Side-chain substitutions in a nanobody against a plasmid stabilization system protein

The target was a plasmid stabilization system protein from Asticcacaulis.

Target sequence: MAEYLFEFTPVARREVIEASRWYASKNPRLGRRFNQQVTDVLADICRSPFRNAEVQSGLRRARLADFPYHLYYRLEDRTLYVAAVLHTRRNPSAWKKRE

Starting nanobody, numbered sequentially rather than by an antibody scheme: QLQLQESGPGLVKPSETLSLTCTVSGGSSSNDNYHNGWIRQPPGKGLEWIGHINRRGSTSYNPSLENRVTISVDTSKNQFSLKLSSVTAADTAVYYCARLILNLETYRLRLYRGQGTLVTVSS

Structure prediction before any mutation:
Amino acid sequence: MAEYLFEFTPVARREVIEASRWYASKNPRLGRRFNQQVTDVLADICRSPFRNAEVQSGLRRARLADFPYHLYYRLEDRTLYVAAVLHTRRNPSAWKKRE
Amino acid sequence: QLQLQESGPGLVKPSETLSLTCTVSGGSSSNDNYHNGWIRQPPGKGLEWIGHINRRGSTSYNPSLENRVTISVDTSKNQFSLKLSSVTAADTAVYYCARLILNLETYRLRLYRGQGTLVTVSS
């Protein structure tokens, strides 16, 4: 049974947690929906590379369906790294310093 | 330890419906977000995503299959299923079920996949 690791970088993890808490402070159901849509996007990303992760690609970007957030990621070997989860108005170049 | 096992007929006649069940066992009870999904690998070809369903029942299907595919969940039996209608020889493949789990405390993802089951579409 194959098992892949998926990691949020420390910065991306803080970004998800902060956004999730902000939405939950408005309505707990919004916080839960935000977390679910993060998972929805990650499931969509896994659809093509279940076995053959693309290597040496630059960052890739996906959008949450109902929230104004982009998820930035890269694939390295058998690990998907979520490098940033940013509001769509934020400057994408900020994620290049997340190593 | 979480395990996924595909079950269903290995032979399906053209124009009929391919039906598979995935049984999930051995996992601990946890407060996780997860998706249940199906992928397939036709002979001599790469993996092809079929679709997935989340805990709320929301589905996402491969656009090339969406008119023929249904994924559903039976939480009382820890099972989820695939139905693919109007099959042809092109639907012959090894079918895998999978579960993607996000841990909400650590934000680690894990992908679990079954061993796969061959389904042949033939008269």

Nothing here was measured in the laboratory; all structures and effects on binding are computational predictions.

The first mutant carried Leu109→Ile + Arg110→Lys in the nanobody's CDR3 loop. Leu109 had rested against target Phe6 and Leu42, while Arg110 formed a salt bridge with target Glu3. The pair was predicted to weaken binding, leaving the starting design as the incumbent, the best so far. No reliable bound arrangement emerged. Both substitutions preserved chemical character, so side-chain shape may have mattered, but neither could be blamed individually.

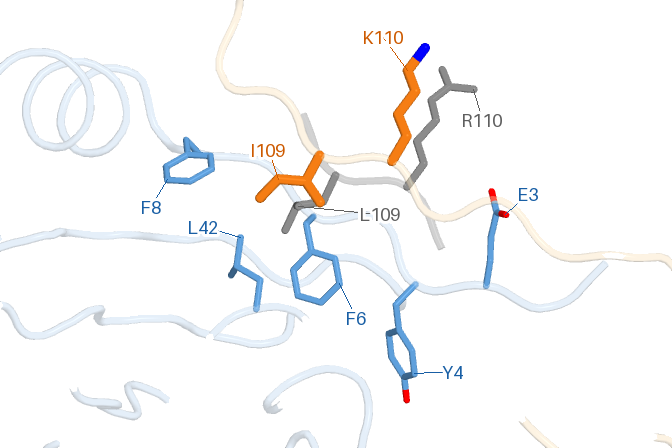
Leu109→Ile + Arg110→Lys near target Glu3, Phe6 and Leu42, with old side chains in gray, new ones in orange and target residues in blue. Dashes in these pictures mark polar contacts in a single prediction; only those that persist from model to model count as bonds in the text.

In CDR2, Arg56→Leu replaced a positive side chain that lay close to the similarly charged target Arg33. It was predicted to be tolerated, without advantage, and was not kept. The leucine contacted target Gln36, and binder Asn33 gained hydrogen bonds to target Gln36 and Thr39. However, binder His52 lost its hold on target Ala43 and Asp44, which may have offset any relief from repulsion.

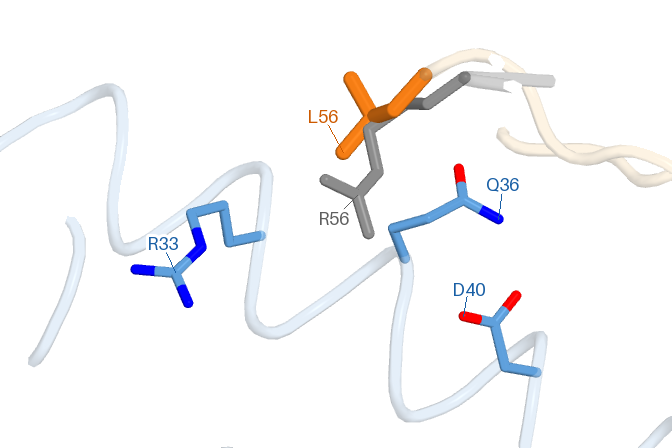
Arg56→Leu beside target Arg33, Gln36 and Asp40.

Asn33→Arg altered a CDR1 residue that lay against Gln36 and Thr39 on a target helix. This mutant was expected to be a weaker binder than the incumbent. Its contacts were uncertain, but a long, positive side chain could plausibly have been crowded by the helix or repelled by target Arg32.

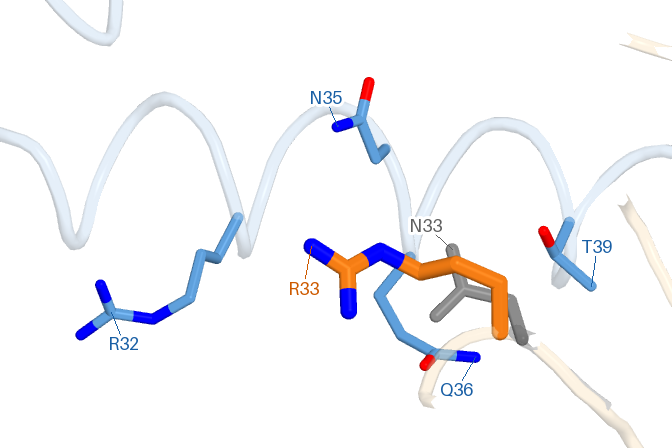
Binder Asn33→Arg with target Arg32, Asn35, Gln36 and Thr39.

Arg108→Trp changed a CDR3 residue with no consistent partner on the target. The substitution was predicted to be damaging. The mutant could not be placed with confidence, and the original contacts offered no explanation. An indirect effect on loop shape or charge was possible.

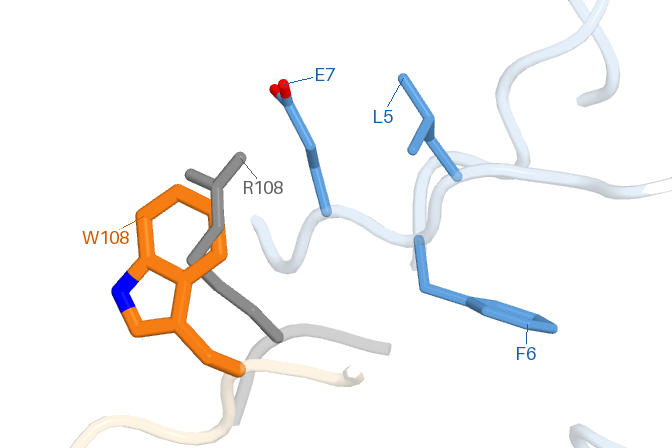
Arg108→Trp with target Leu5, Phe6 and Glu7.

Tyr107→Ser + Arg110→Lys involved two contacting residues of CDR3. Tyr107 had packed against target Arg13, Val16 and Ile17 and hydrogen-bonded to target Asn35, while Arg110 paired with target Glu3. Binding was predicted to weaken, and the modelled complex was poorly defined. Serine retains a hydroxyl but lacks tyrosine's reach and broad ring, making lost packing a reasonable suspect, although the lysine may also have contributed.

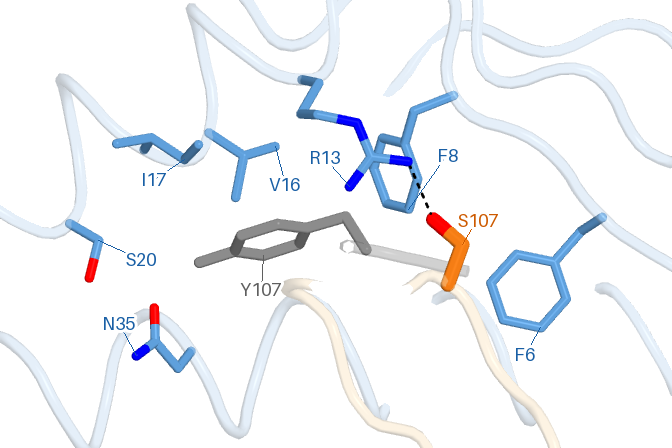
Tyr107→Ser among target Arg13, Val16, Ile17, Ser20 and Asn35.

With Arg108→Met + Arg110→Glu, the loop exchanged both the arginine without a steady contact and the one bridging to target Glu3. The combination was predicted to be damaging and yielded no dependable structure. Glutamate at position 110 might have repelled target Glu3, but the earlier sensitivity of position 108 argued against assuming a single cause.

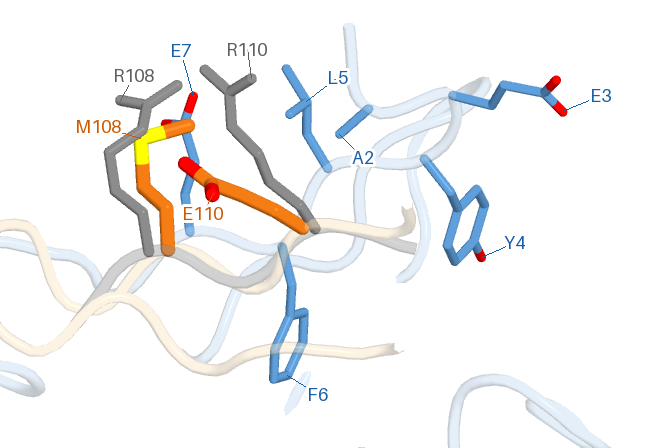
Arg108→Met + Arg110→Glu alongside target Glu3, Leu5, Phe6 and Glu7.

Thr106→Asn exchanged small polar side chains at a CDR3 position that only grazed target Arg13. It was predicted to leave binding essentially unchanged, and the incumbent stayed. Asparagine made the same marginal contact, suggesting that neither side chain contributed much.

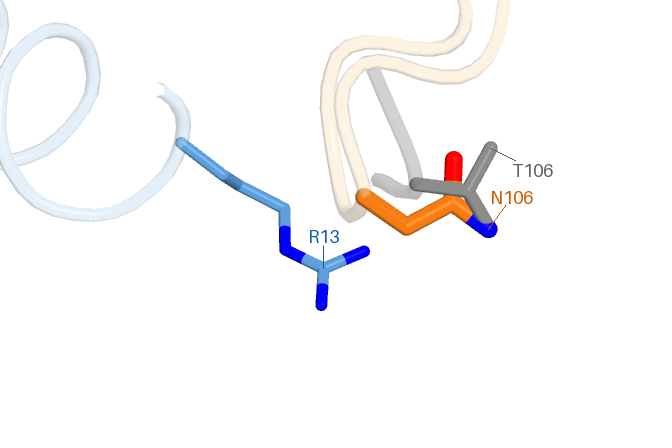
Thr106→Asn next to target Arg13.

The next mutant was Arg108→Leu + Leu109→Met. Of the original residues, only Leu109 had regular target partners, Phe6 and Leu42. A weaker binder was expected, and its new contacts could not be established. Flexible methionine may have fitted the hydrophobic patch less well, or the removal of Arg108 may again have been costly.

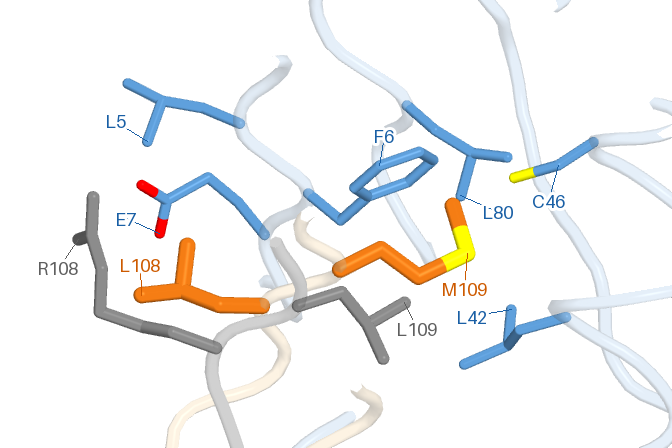
Arg108→Leu + Leu109→Met, superimposed on the incumbent's bound position, with target Phe6, Glu7, Leu42 and Cys46.

Leu100→Val + Arg110→His changed the CDR3 leucine that touched target Phe6, Leu42 and Ala43, together with the partner of target Glu3. These substitutions were predicted to weaken binding. With no trustworthy complex to inspect, two explanations remained open: the shorter valine might have left a gap, and histidine, usually uncharged, might have failed to sustain the salt bridge.

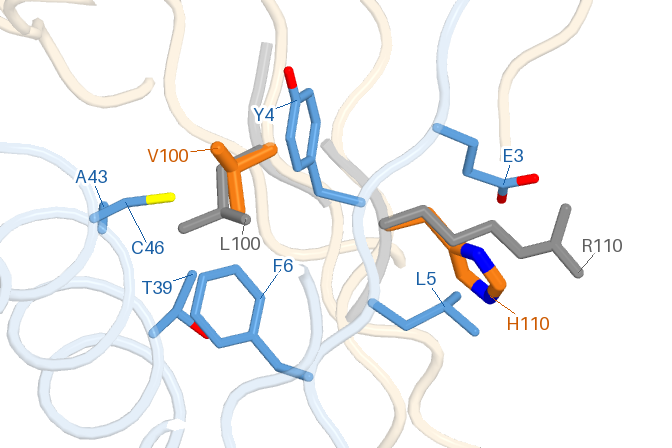
Leu100→Val + Arg110→His with target Glu3, Phe6, Thr39 and Ala43.

Also in CDR3, Ile101→Val + Leu111→Phe paired a residue lacking stable target contacts with one that lay against target Tyr4 and Phe6. The mutant was predicted to bind about as well as the incumbent and was set aside. Val101 remained unengaged, Phe111 merely brushed target Met1 and Glu3, and binder Asn33 gained a hydrogen bond to target Gln36. The extra aromatic bulk apparently found no useful seat.

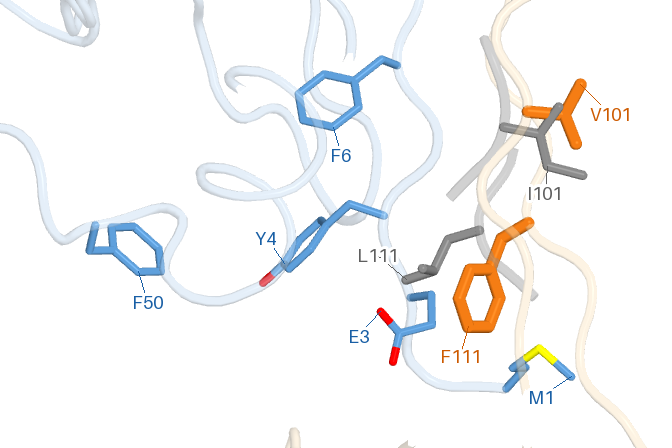
Ile101→Val + Leu111→Phe near target Met1, Glu3, Tyr4 and Phe6.

Asn33→Ile + Arg55→Gln spanned CDR1 and CDR2. Asn33 had contacted target Gln36 and Thr39, whereas Arg55 scarcely reached target Gln36. The pair was predicted to be advantageous and became the incumbent. Ile33 spread across target Arg32, Asn35, Gln36 and Thr39, while Gln55 lightly touched target Arg32 and Gln36. Binder Asn31 added a backbone hydrogen bond to target Arg32, and binder Arg56 settled against target Arg33. Broader packing on the helix might have helped, as might less positive charge near its arginines, but the two effects were not separated.

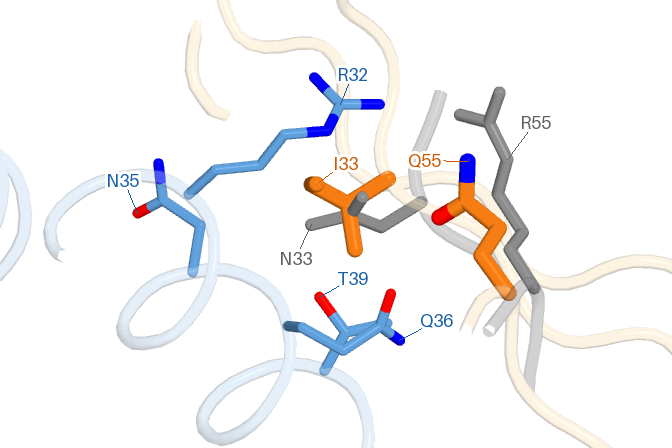
Asn33→Ile + Arg55→Gln facing target Arg32, Asn35, Gln36 and Thr39.

On this background came Tyr34→Val + Leu111→Phe. Tyr34 in CDR1 made only glancing contact with target Gln36, and Leu111 now just skimmed target Ala2 and Glu3. The substitutions were predicted to be tolerated but were not carried forward. Phe111 packed against target Phe6, while Val34 had no steady partner. Binder Arg56 lost its packing with target Arg33, and binder Thr106 lost a backbone hydrogen bond to target Arg13, so gains and losses may have balanced.

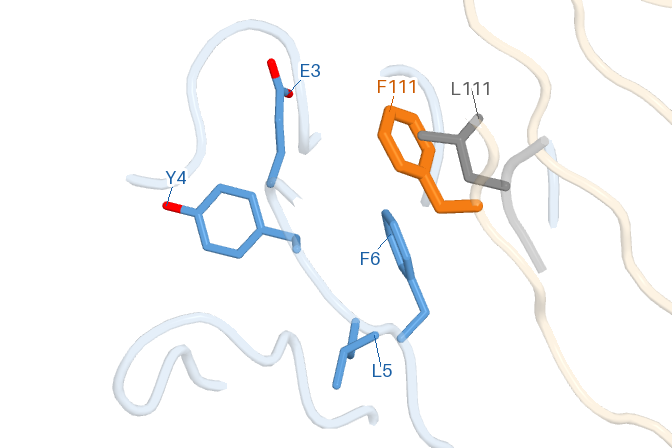
Leu111→Phe beside target Glu3, Tyr4, Leu5 and Phe6.

Leu109→Ile + Leu111→Tyr revisited two CDR3 leucines, the first seated against target Phe6, Phe8 and Leu42, the second at the fringe of target Ala2 and Glu3. This mutant was expected to be a stronger binder and replaced the incumbent. Ile109 kept the same partners, and Tyr111 engaged target Glu3, Phe6 and Cys46, although the backbone hydrogen bonds involving binder Asn31 and Thr106 disappeared. Tyrosine's polar-tipped ring may have suited this boundary between hydrophobic and charged surface better than phenylalanine had, but it was not tested alone. The acceptance of Ile109 here also cast suspicion on Lys110 in the first mutant, though the backgrounds differed.

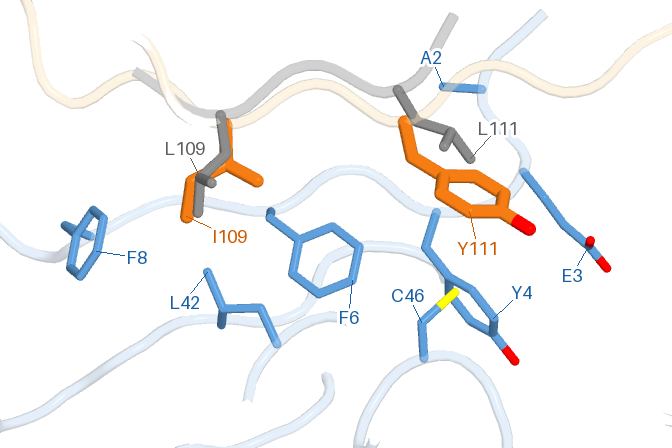
Leu109→Ile + Leu111→Tyr with target Glu3, Phe6, Phe8, Leu42 and Cys46.

His35→Phe + Asn54→Arg replaced CDR1 and CDR2 residues that both hydrogen-bonded to target Asp40. His35 also packed against target Thr39, Asp40 and Ala43, and Asn54 against target Gln36. The pair was predicted to be severely damaging, with no credible binding geometry. Phenylalanine's ring cannot supply histidine's hydrogen bond, and arginine, despite a charge complementary to aspartate, may have been too long for the site. Either could have disrupted the polar contacts around target Asp40.

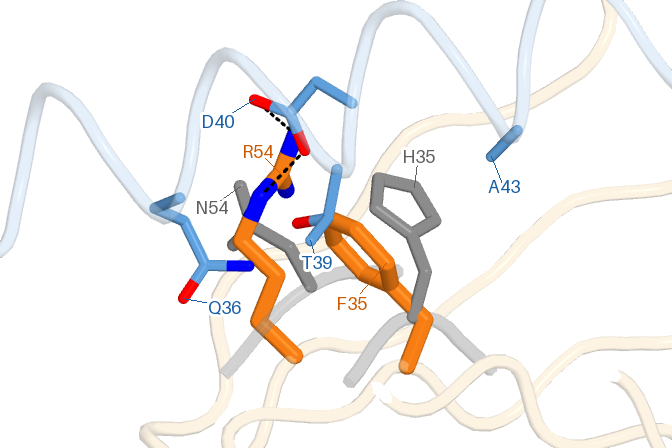
His35→Phe + Asn54→Arg opposite target Gln36, Thr39, Asp40 and Ala43.

His35→Asn changed only the histidine, with its hydrogen bond to target Asp40 and its packing from target Thr39 to Ala43. It was predicted to strengthen binding greatly, and the mutant became the incumbent. The binder's new Asn35 preserved the hydrogen bond to Asp40 and the contact with Ala43. Binder Asn54 now also packed against target Asp40, while binder Leu100 lost contact with target Ala43. A compact amide may have let the loops fit more comfortably around the aspartate, although these modest contact changes did not fully explain so large a gain.

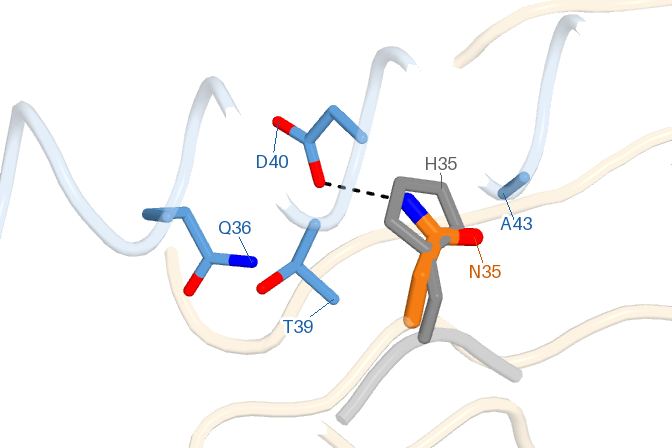
Binder His35→Asn with target Gln36, Thr39, Asp40 and Ala43.

Elsewhere in CDR1, Asp32→Tyr + Asn36→Ser altered one residue in faint contact with target Arg32 and another with no persistent target contact. Predicted binding was about the same, and neither substitution was retained. Neither new residue engaged the target steadily, which probably explained the indifference. Binder Leu100 regained target Ala43 and binder Tyr107 added a backbone hydrogen bond to target Arg13, without evident benefit.

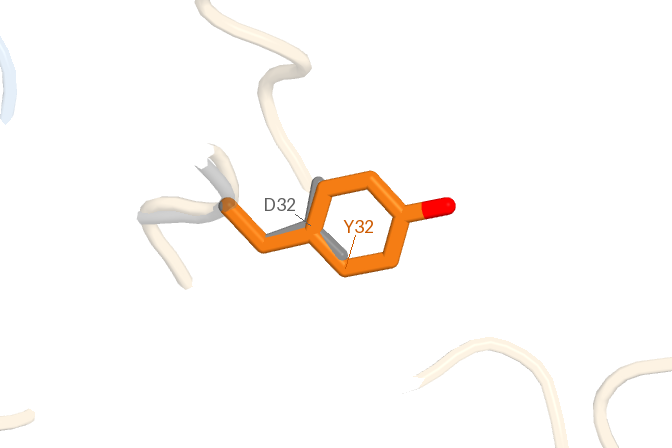
Binder Asp32→Tyr, with no target residue near enough to be shown.

Ile33→Asn restored the original residue where the binder's isoleucine lay against target Asn35, Gln36 and Thr39. The reversion was predicted to be tolerated, with no gain, so isoleucine stayed. Asn33 hydrogen-bonded to the backbone of target Asn35 and still touched target Thr39. Binder Arg56, Leu100 and Leu102 gained contacts with target Gln36, Ala43 and Thr39, respectively, while binder Arg113 lost a salt bridge to target Glu3. Isoleucine thus appeared dispensable in this background. The earlier advantage of Asn33→Ile + Arg55→Gln may have owed something to Gln55, or depended on surroundings that had since changed.

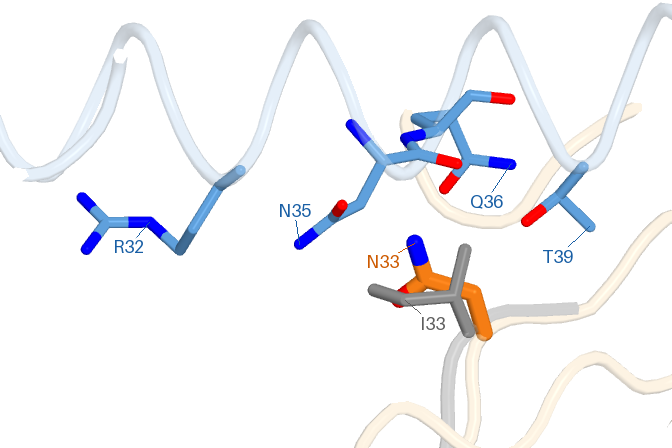
Binder Ile33→Asn beside target Arg32, Asn35, Gln36 and Thr39.

The best design overall carried Asn33→Ile + His35→Asn + Arg55→Gln + Leu109→Ile + Leu111→Tyr. It was expected to be a much stronger binder than the starting nanobody, and its interface was modelled with confidence.

Final sequence: QLQLQESGPGLVKPSETLSLTCTVSGGSSSNDIYNNGWIRQPPGKGLEWIGHINQRGSTSYNPSLENRVTISVDTSKNQFSLKLSSVTAADTAVYYCARLILNLETYRIRYYRGQGTLVTVSS

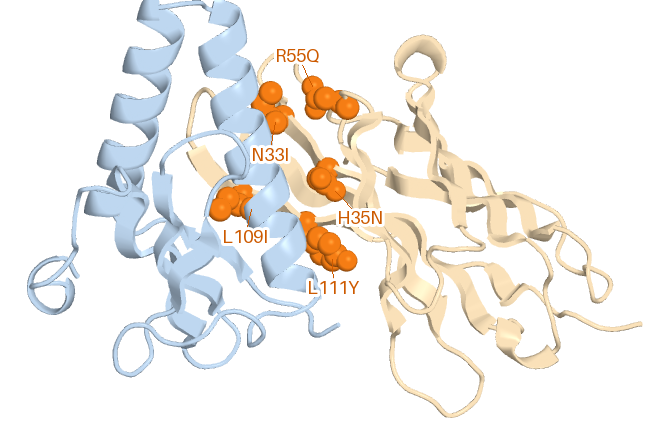
The whole final complex, with the target in pale blue, the nanobody in pale orange and side chains that differ from the start as orange spheres.

Taken together, the predictions favored compact hydrogen-bonding side chains opposite the acidic part of the target helix. Binder Asn35 and Asn54 met target Asp40, and binder His52 met target Asp44, with asparagine at binder position 35 giving the clearest individual gain. Binder position 33 accepted a medium-sized residue, either isoleucine or asparagine, and neutral glutamine at 55 belonged to an advantageous pair.

In CDR3, the predictions favored aliphatic side chains at 100, 102 and 109 over the patch formed by target Phe6, Phe8 and Leu42. Tyrosines flanked them, with Tyr107 against target Arg13, Val16 and Ile17 and hydrogen-bonded to target Ser20 and Asn35, and Tyr111 against target Glu3 and Phe6. The framework added Trp49 against target Met1 and Arg47, and Arg113 paired with target Glu3, though neither was varied.

The predictions argued against arginine at binder position 33, against bulky replacements at 35 and 54 together, and, less directly, against shortening Leu100 or Tyr107. They also favored keeping Arg108 and Arg110. Neither was among the final interface contacts, and Arg110 was never changed alone, yet every mutant lacking either was expected to be a weaker binder.